Target, a chemotaxis phosphatase CheX-like domain-containing protein from Selenomonas: MNAFYTSYTETFLSGLADYAHLRAGIDKESSTTQYITISQRLDENGRPLIVGLSASVDAFYVLASGYSGVSLDGMDELAVDAVGELFNVINGHFSSHMRAQGHAVSIIDPPRHHHGAVVPPTAEFSLPLTSPAGSLCLMAAREEFLNAHEH

Starting nanobody, numbered sequentially along its chain: DVQLVESGGGSVQAGGSLRLSCAASGKTYLIFTMGWFRQAPGKEREGVAAGVFNFGTTYYADSVKGRFTVSLDNAENTVYLQMNSLKPEDTALYYCAATPSSNADVFDPDDYDYWGQGTQVTVSS

All structures and binding outcomes here were predicted by computer, and none was measured.

## Round 1: T28→D

The T28→D mutation in CDR1 was predicted to reduce affinity sharply. The threonine had only grazed target R23, and the variant gave no reliable pose to inspect. An added negative charge may be unwelcome in a loop that binds the target's acidic E10.

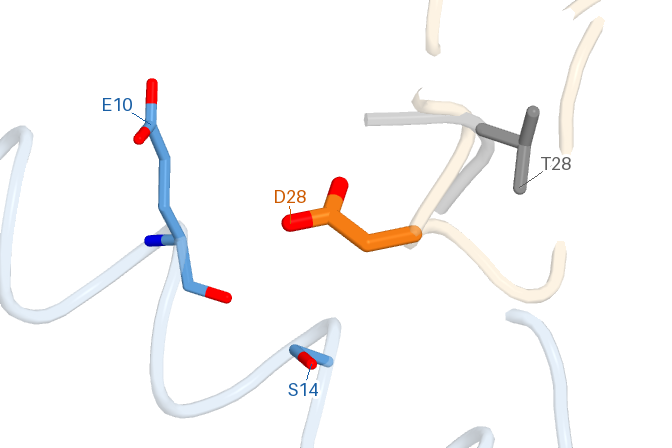
T28→D overlaid on the template's pose near target E10 and S14, with the old side chain gray, the new one orange and target residues blue. The close-ups each come from a single predicted structure, whose polar contacts are dashed; the text counts only contacts that most of the models share.

## Round 2: Y29→V

The predicted effect of Y29→V, also in CDR1, was a large reduction in binding. The tyrosine had rested against E10, L13 and S14 on a target helix. The variant could not be placed with confidence, but a short, branched valine probably cannot cover the same surface.

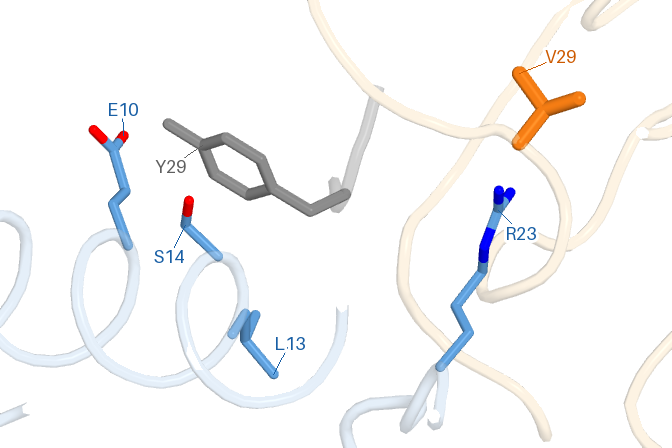
Y29→V overlaid on the template's pose, with target E10, L13, S14 and R23.

## Round 3: S102→A

The S102→A variant in CDR3 was a keeper, predicted to bind better, and became the template. Alanine preserved the backbone-to-backbone hydrogen bond with target I26 and the contact with G25, while trading contact with T130 for D27. The serine hydroxyl's bond to the I26 backbone disappeared, so it may not have repaid the cost of removing that polar group from water.

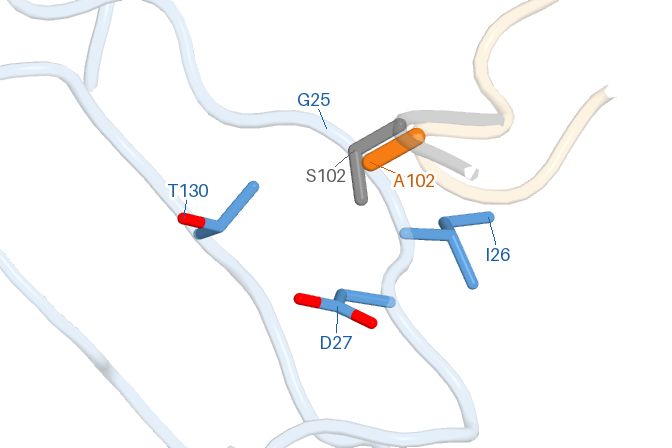
S102→A with target G25, I26, D27 and T130.

## Round 4: N54→G

The computed consequence of N54→G in CDR2 was stronger binding, and the mutation was carried forward. Asparagine had lain against target P132, which glycine hardly reached. Less contact does not explain a gain, but glycine allows backbone angles that other residues disfavor and may have relaxed the loop.

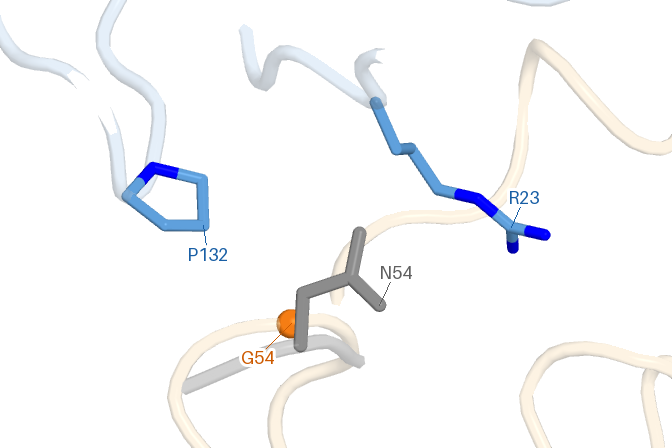
N54→G with target R23 and P132.

## Round 5: N103→D

In the modelled complex, N103→D in CDR3 was roughly affinity-neutral and was not adopted. Asparagine had hydrogen-bonded to target D27 and the K28 backbone, and touched D27 and E29. Aspartate retained the K28 bond but put a negative charge beside D27. New contacts, with K28 and from binder A102 to target G25 and T130, may have offset the repulsion.

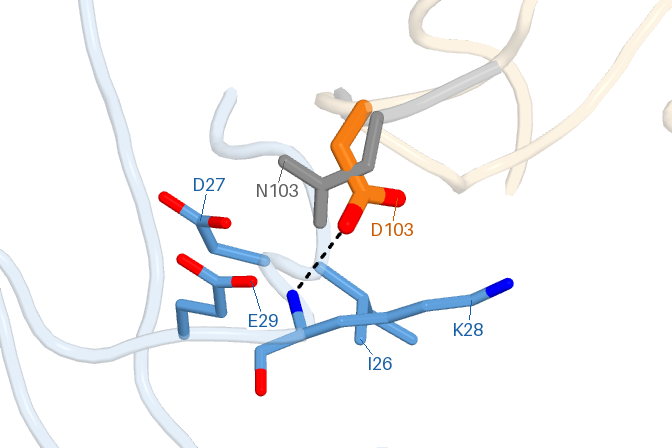
N103→D with target I26, D27, K28 and E29.

## Round 6: F53→M

Judged against the template, F53→M in CDR2 reduced predicted binding. Phenylalanine had packed against target R23, whereas methionine only brushed it. A flat aromatic ring is a good partner for arginine, and a flexible chain was probably a poor substitute.

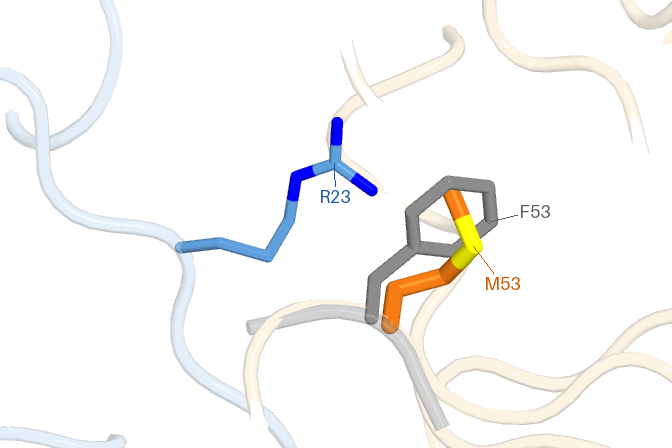
F53→M with target R23.

## Round 7: N103→R

The N103→R variant was dropped, as it was predicted to bind worse. Arginine formed a salt bridge with target D27 but gave up the hydrogen bond to the K28 backbone, and binder A102 shifted its contact from D27 to G25. Pairing opposite charges does not guarantee a gain, and here the cost of desolvating and immobilizing a long side chain may have outweighed it.

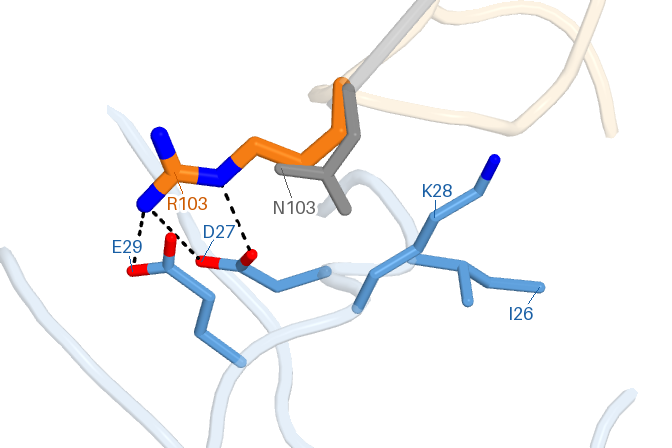
N103→R with target I26, D27, K28 and E29.

## Round 8: Y29→S

The expected consequence of Y29→S was weaker binding. Serine hydrogen-bonded to both the side chain and backbone of target S14, but lost the tyrosine's contacts with E10 and L13. The new bonds apparently could not replace broad coverage of the helix.

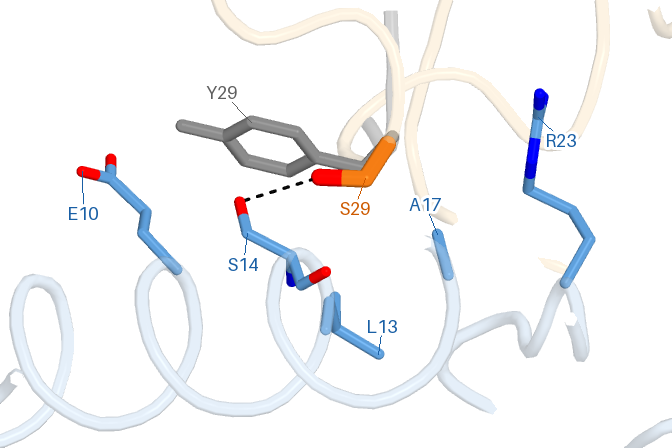
Y29→S with target E10, L13, S14, A17 and R23.

## Round 9: N103→S

N103→S left predicted affinity about the same, so the template stood. Serine touched target K28 without making the asparagine's hydrogen bonds, while binder A102 gained contact with G25. This suggests that those bonds contributed little overall.

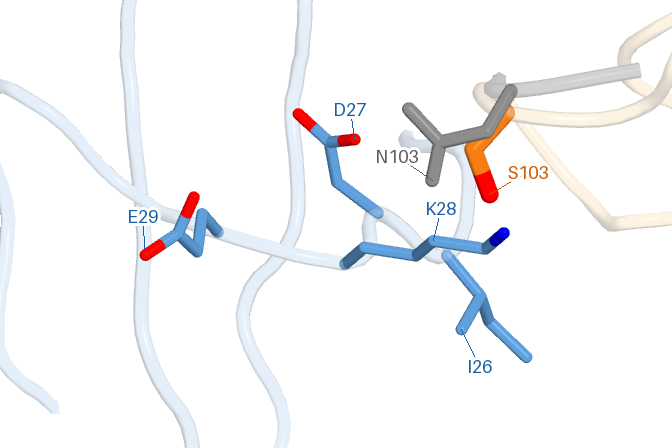
N103→S with target I26, D27, K28 and E29.

## Round 10: Y29→R

The modelled effect of Y29→R was a steep reduction in binding. Arginine reached along the target helix to S14, A17 and a salt bridge with D18, leaving E10 and L13 behind. Binder F32 also exchanged target T130 for R23. As with valine and serine, losing the ring's fit against the helix was the likely problem.

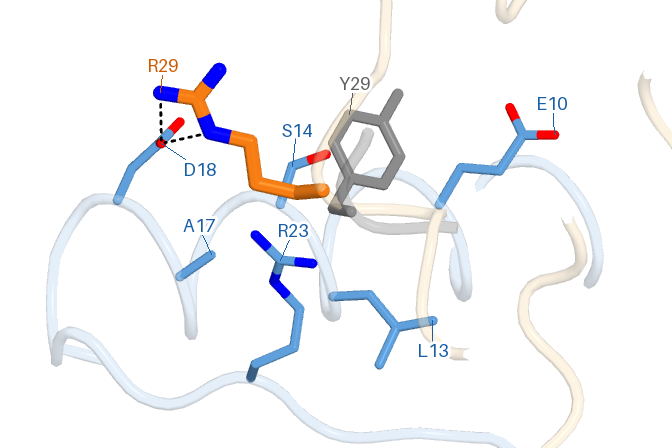
Y29→R with target E10, L13, S14, A17, D18 and R23.

## Round 11: P100→T

The P100→T variant in CDR3 was discarded, with far worse predicted binding. Threonine maintained the backbone hydrogen bond with target I26 but not proline's packing against it. Binder F53 also lost target R23, although binder N103 gained contact with K28. Proline probably both supplies a nonpolar surface and holds the loop in shape.

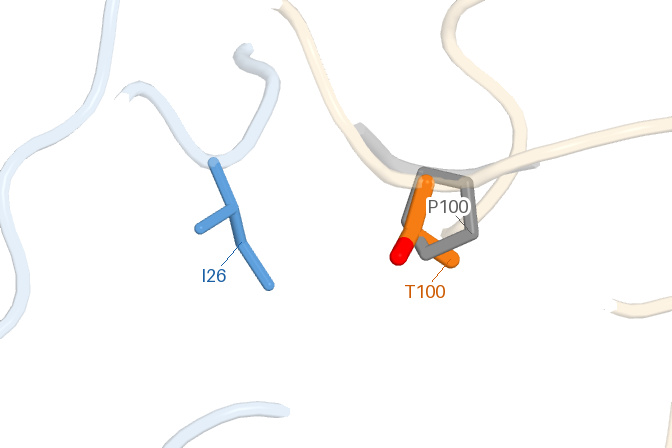
P100→T with target I26.

## Round 12: G56→D

G56→D in CDR2 strengthened computed binding and joined S102→A and N54→G in the template. Neither glycine nor aspartate made a persistent contact with the target, so the contacts do not explain the gain. An effect on loop shape or longer-range electrostatics is possible.

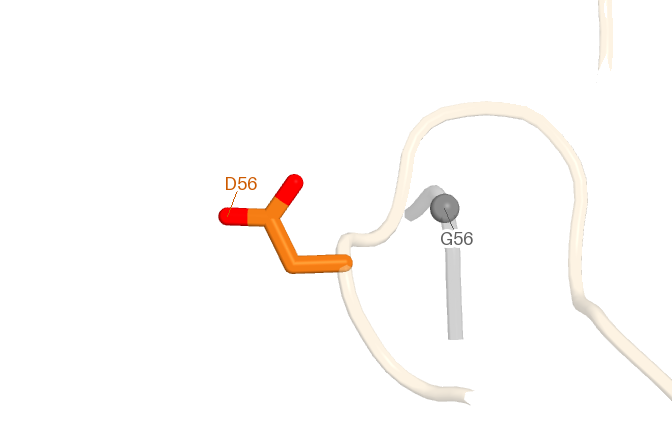
G56→D, with no target residue near enough to be drawn.

## Round 13: F53→I

F53→I was predicted to be an affinity-reducing mutation. Isoleucine still packed against target R23, but the binder's framework residue N74 lost its hydrogen bonds to that arginine. The phenylalanine ring may therefore help position R23 for other partners.

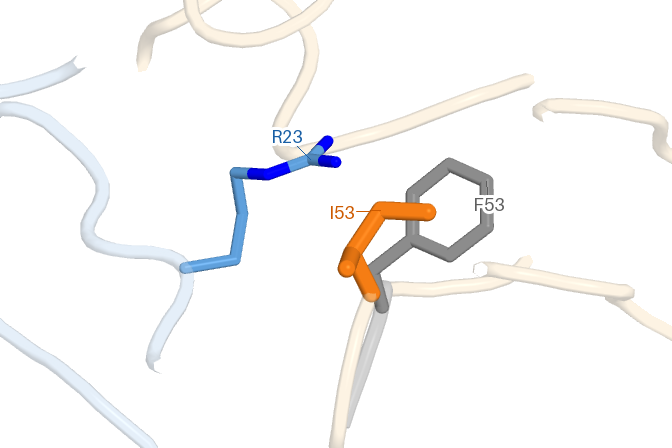
F53→I with target R23.

## Round 14: G54→S

Relative to the template, G54→S lowered predicted binding. Serine restored the contact with target P132 that glycine had nearly lost. Both asparagine and serine thus touched P132 and fared worse than glycine, which suggests that backbone freedom or spare room mattered more than this contact.

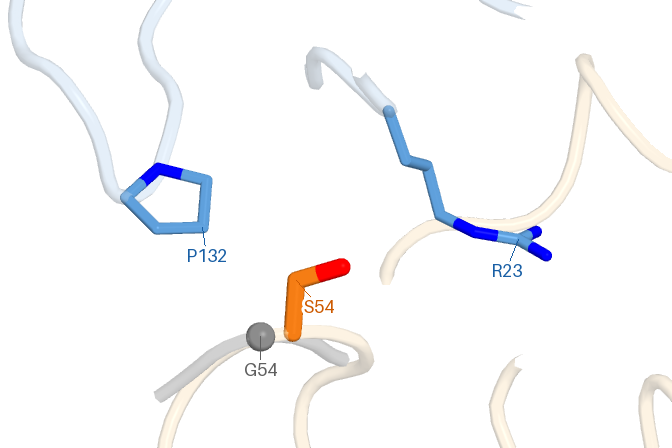
G54→S with target R23 and P132.

## Round 15: F55→M

The F55→M variant in CDR2 brought no clear gain or loss in predicted binding, and phenylalanine stayed. Methionine lay against target S131 and P132 just as the ring had. Unlike position 53, this site seemed to accept nonpolar bulk without requiring an aromatic ring.

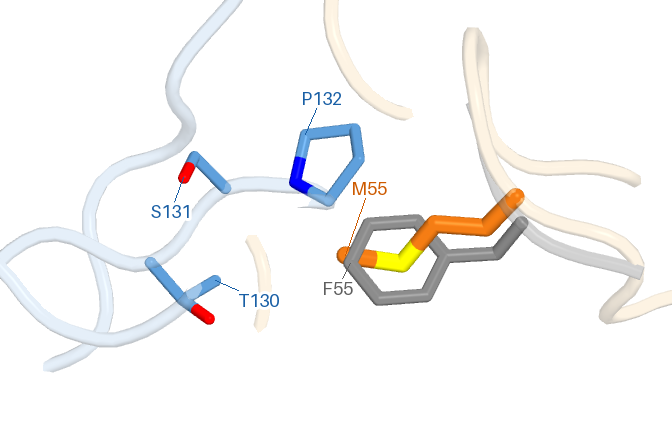
F55→M with target T130, S131 and P132.

## Round 16: F53→G

The predicted consequence of F53→G was greatly weakened binding. Glycine lost target R23 and only skimmed P132. Binder F55 came away from target S131 and P132, and binder N74 lost its backbone hydrogen bond with R23. New packing by binder K27 on target E10 and binder D56 on target P132 did not compensate. The ring probably supported the arrangement of CDR2 as a whole.

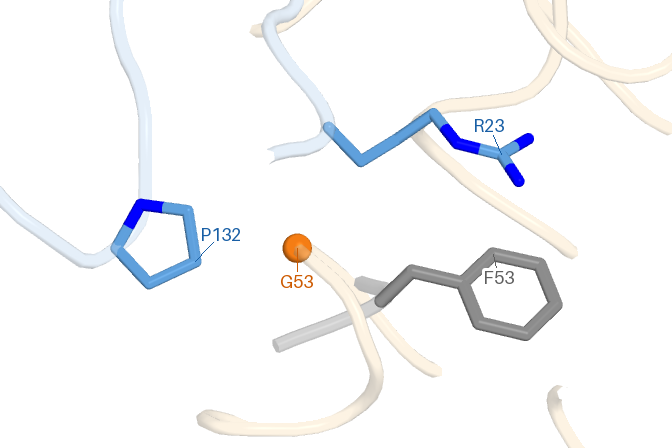
F53→G with target R23 and P132.

## Round 17: F55→H

In the modelled complex, F55→H cut affinity heavily. Histidine held on to target P132 but not S131. Binder N74 lost its backbone hydrogen bond with target R23, while binder F32 gained contact with that arginine. Since methionine had been tolerated, histidine's polarity was a plausible cause.

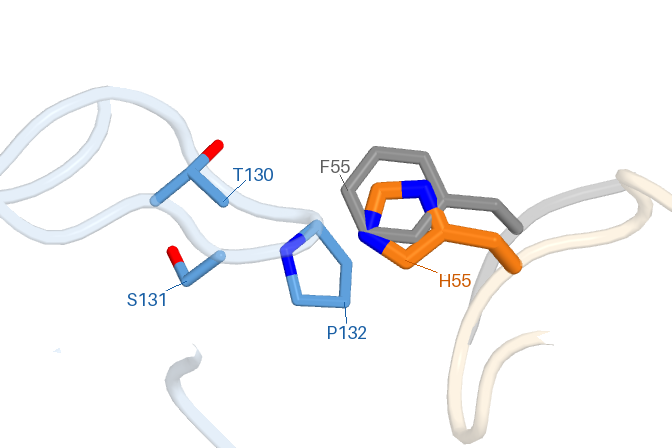
F55→H with target T130, S131 and P132.

## Round 18: F55→N

The effect of F55→N on predicted binding was a large reduction. Asparagine made no lasting target contact where phenylalanine had covered S131 and P132, and binder N74 lost its hydrogen bonds to target R23. This again pointed to a need for a sizeable nonpolar side chain.

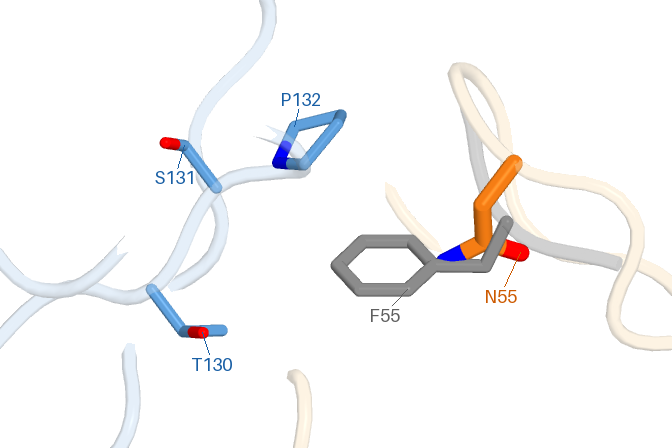
F55→N with target T130, S131 and P132.

## The resulting design

The best design was S102→A + N54→G + G56→D. It was predicted to bind far better than the starting nanobody, with a confidently modelled interface.

Final sequence: DVQLVESGGGSVQAGGSLRLSCAASGKTYLIFTMGWFRQAPGKEREGVAAGVFGFDTTYYADSVKGRFTVSLDNAENTVYLQMNSLKPEDTALYYCAATPSANADVFDPDDYDYWGQGTQVTVSS

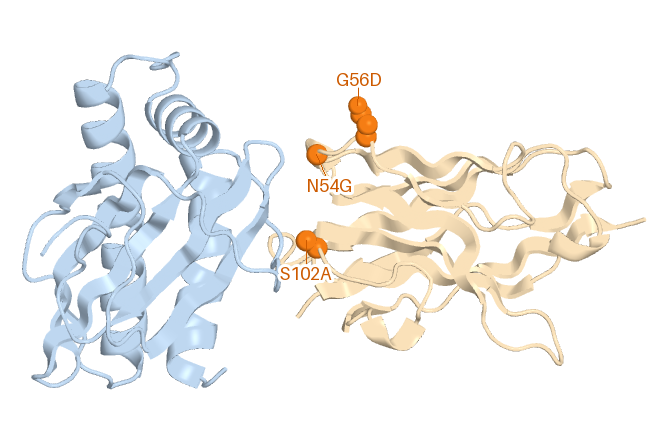
The final complex, with the target pale blue, the binder pale orange and the side chains that differ from the start as orange spheres.

## What this target wants

On the target helix, the predictions favor binder Y29 covering E10, L13 and S14, with binder K27 forming a salt bridge to E10 and binder L30 packing against it. Around target R23, they favor the ring of binder F53 amid hydrogen bonds from binder T28, I31, N74 and N77. Binder F32 covers target A24, G25 and T130. Of these supporting residues only T28 was mutated, so the others' importance is inferred from structure.

Along target I26 and D27, the predictions favor backbone pairing with I26, supplied by proline at binder position 100 and a small nonpolar alanine at 102. Binder position 103 tolerates asparagine, aspartate or serine. Near target S131 and P132, the preferred CDR2 has glycine at 54, phenylalanine or methionine at 55 and, for unclear reasons, aspartate at 56.

The predictions argue against replacing binder Y29, F53 or P100, and against aspartate at 28, a side chain at 54, a polar residue at 55 or arginine at 103. In these models, a new hydrogen bond or salt bridge did not make up for lost packing.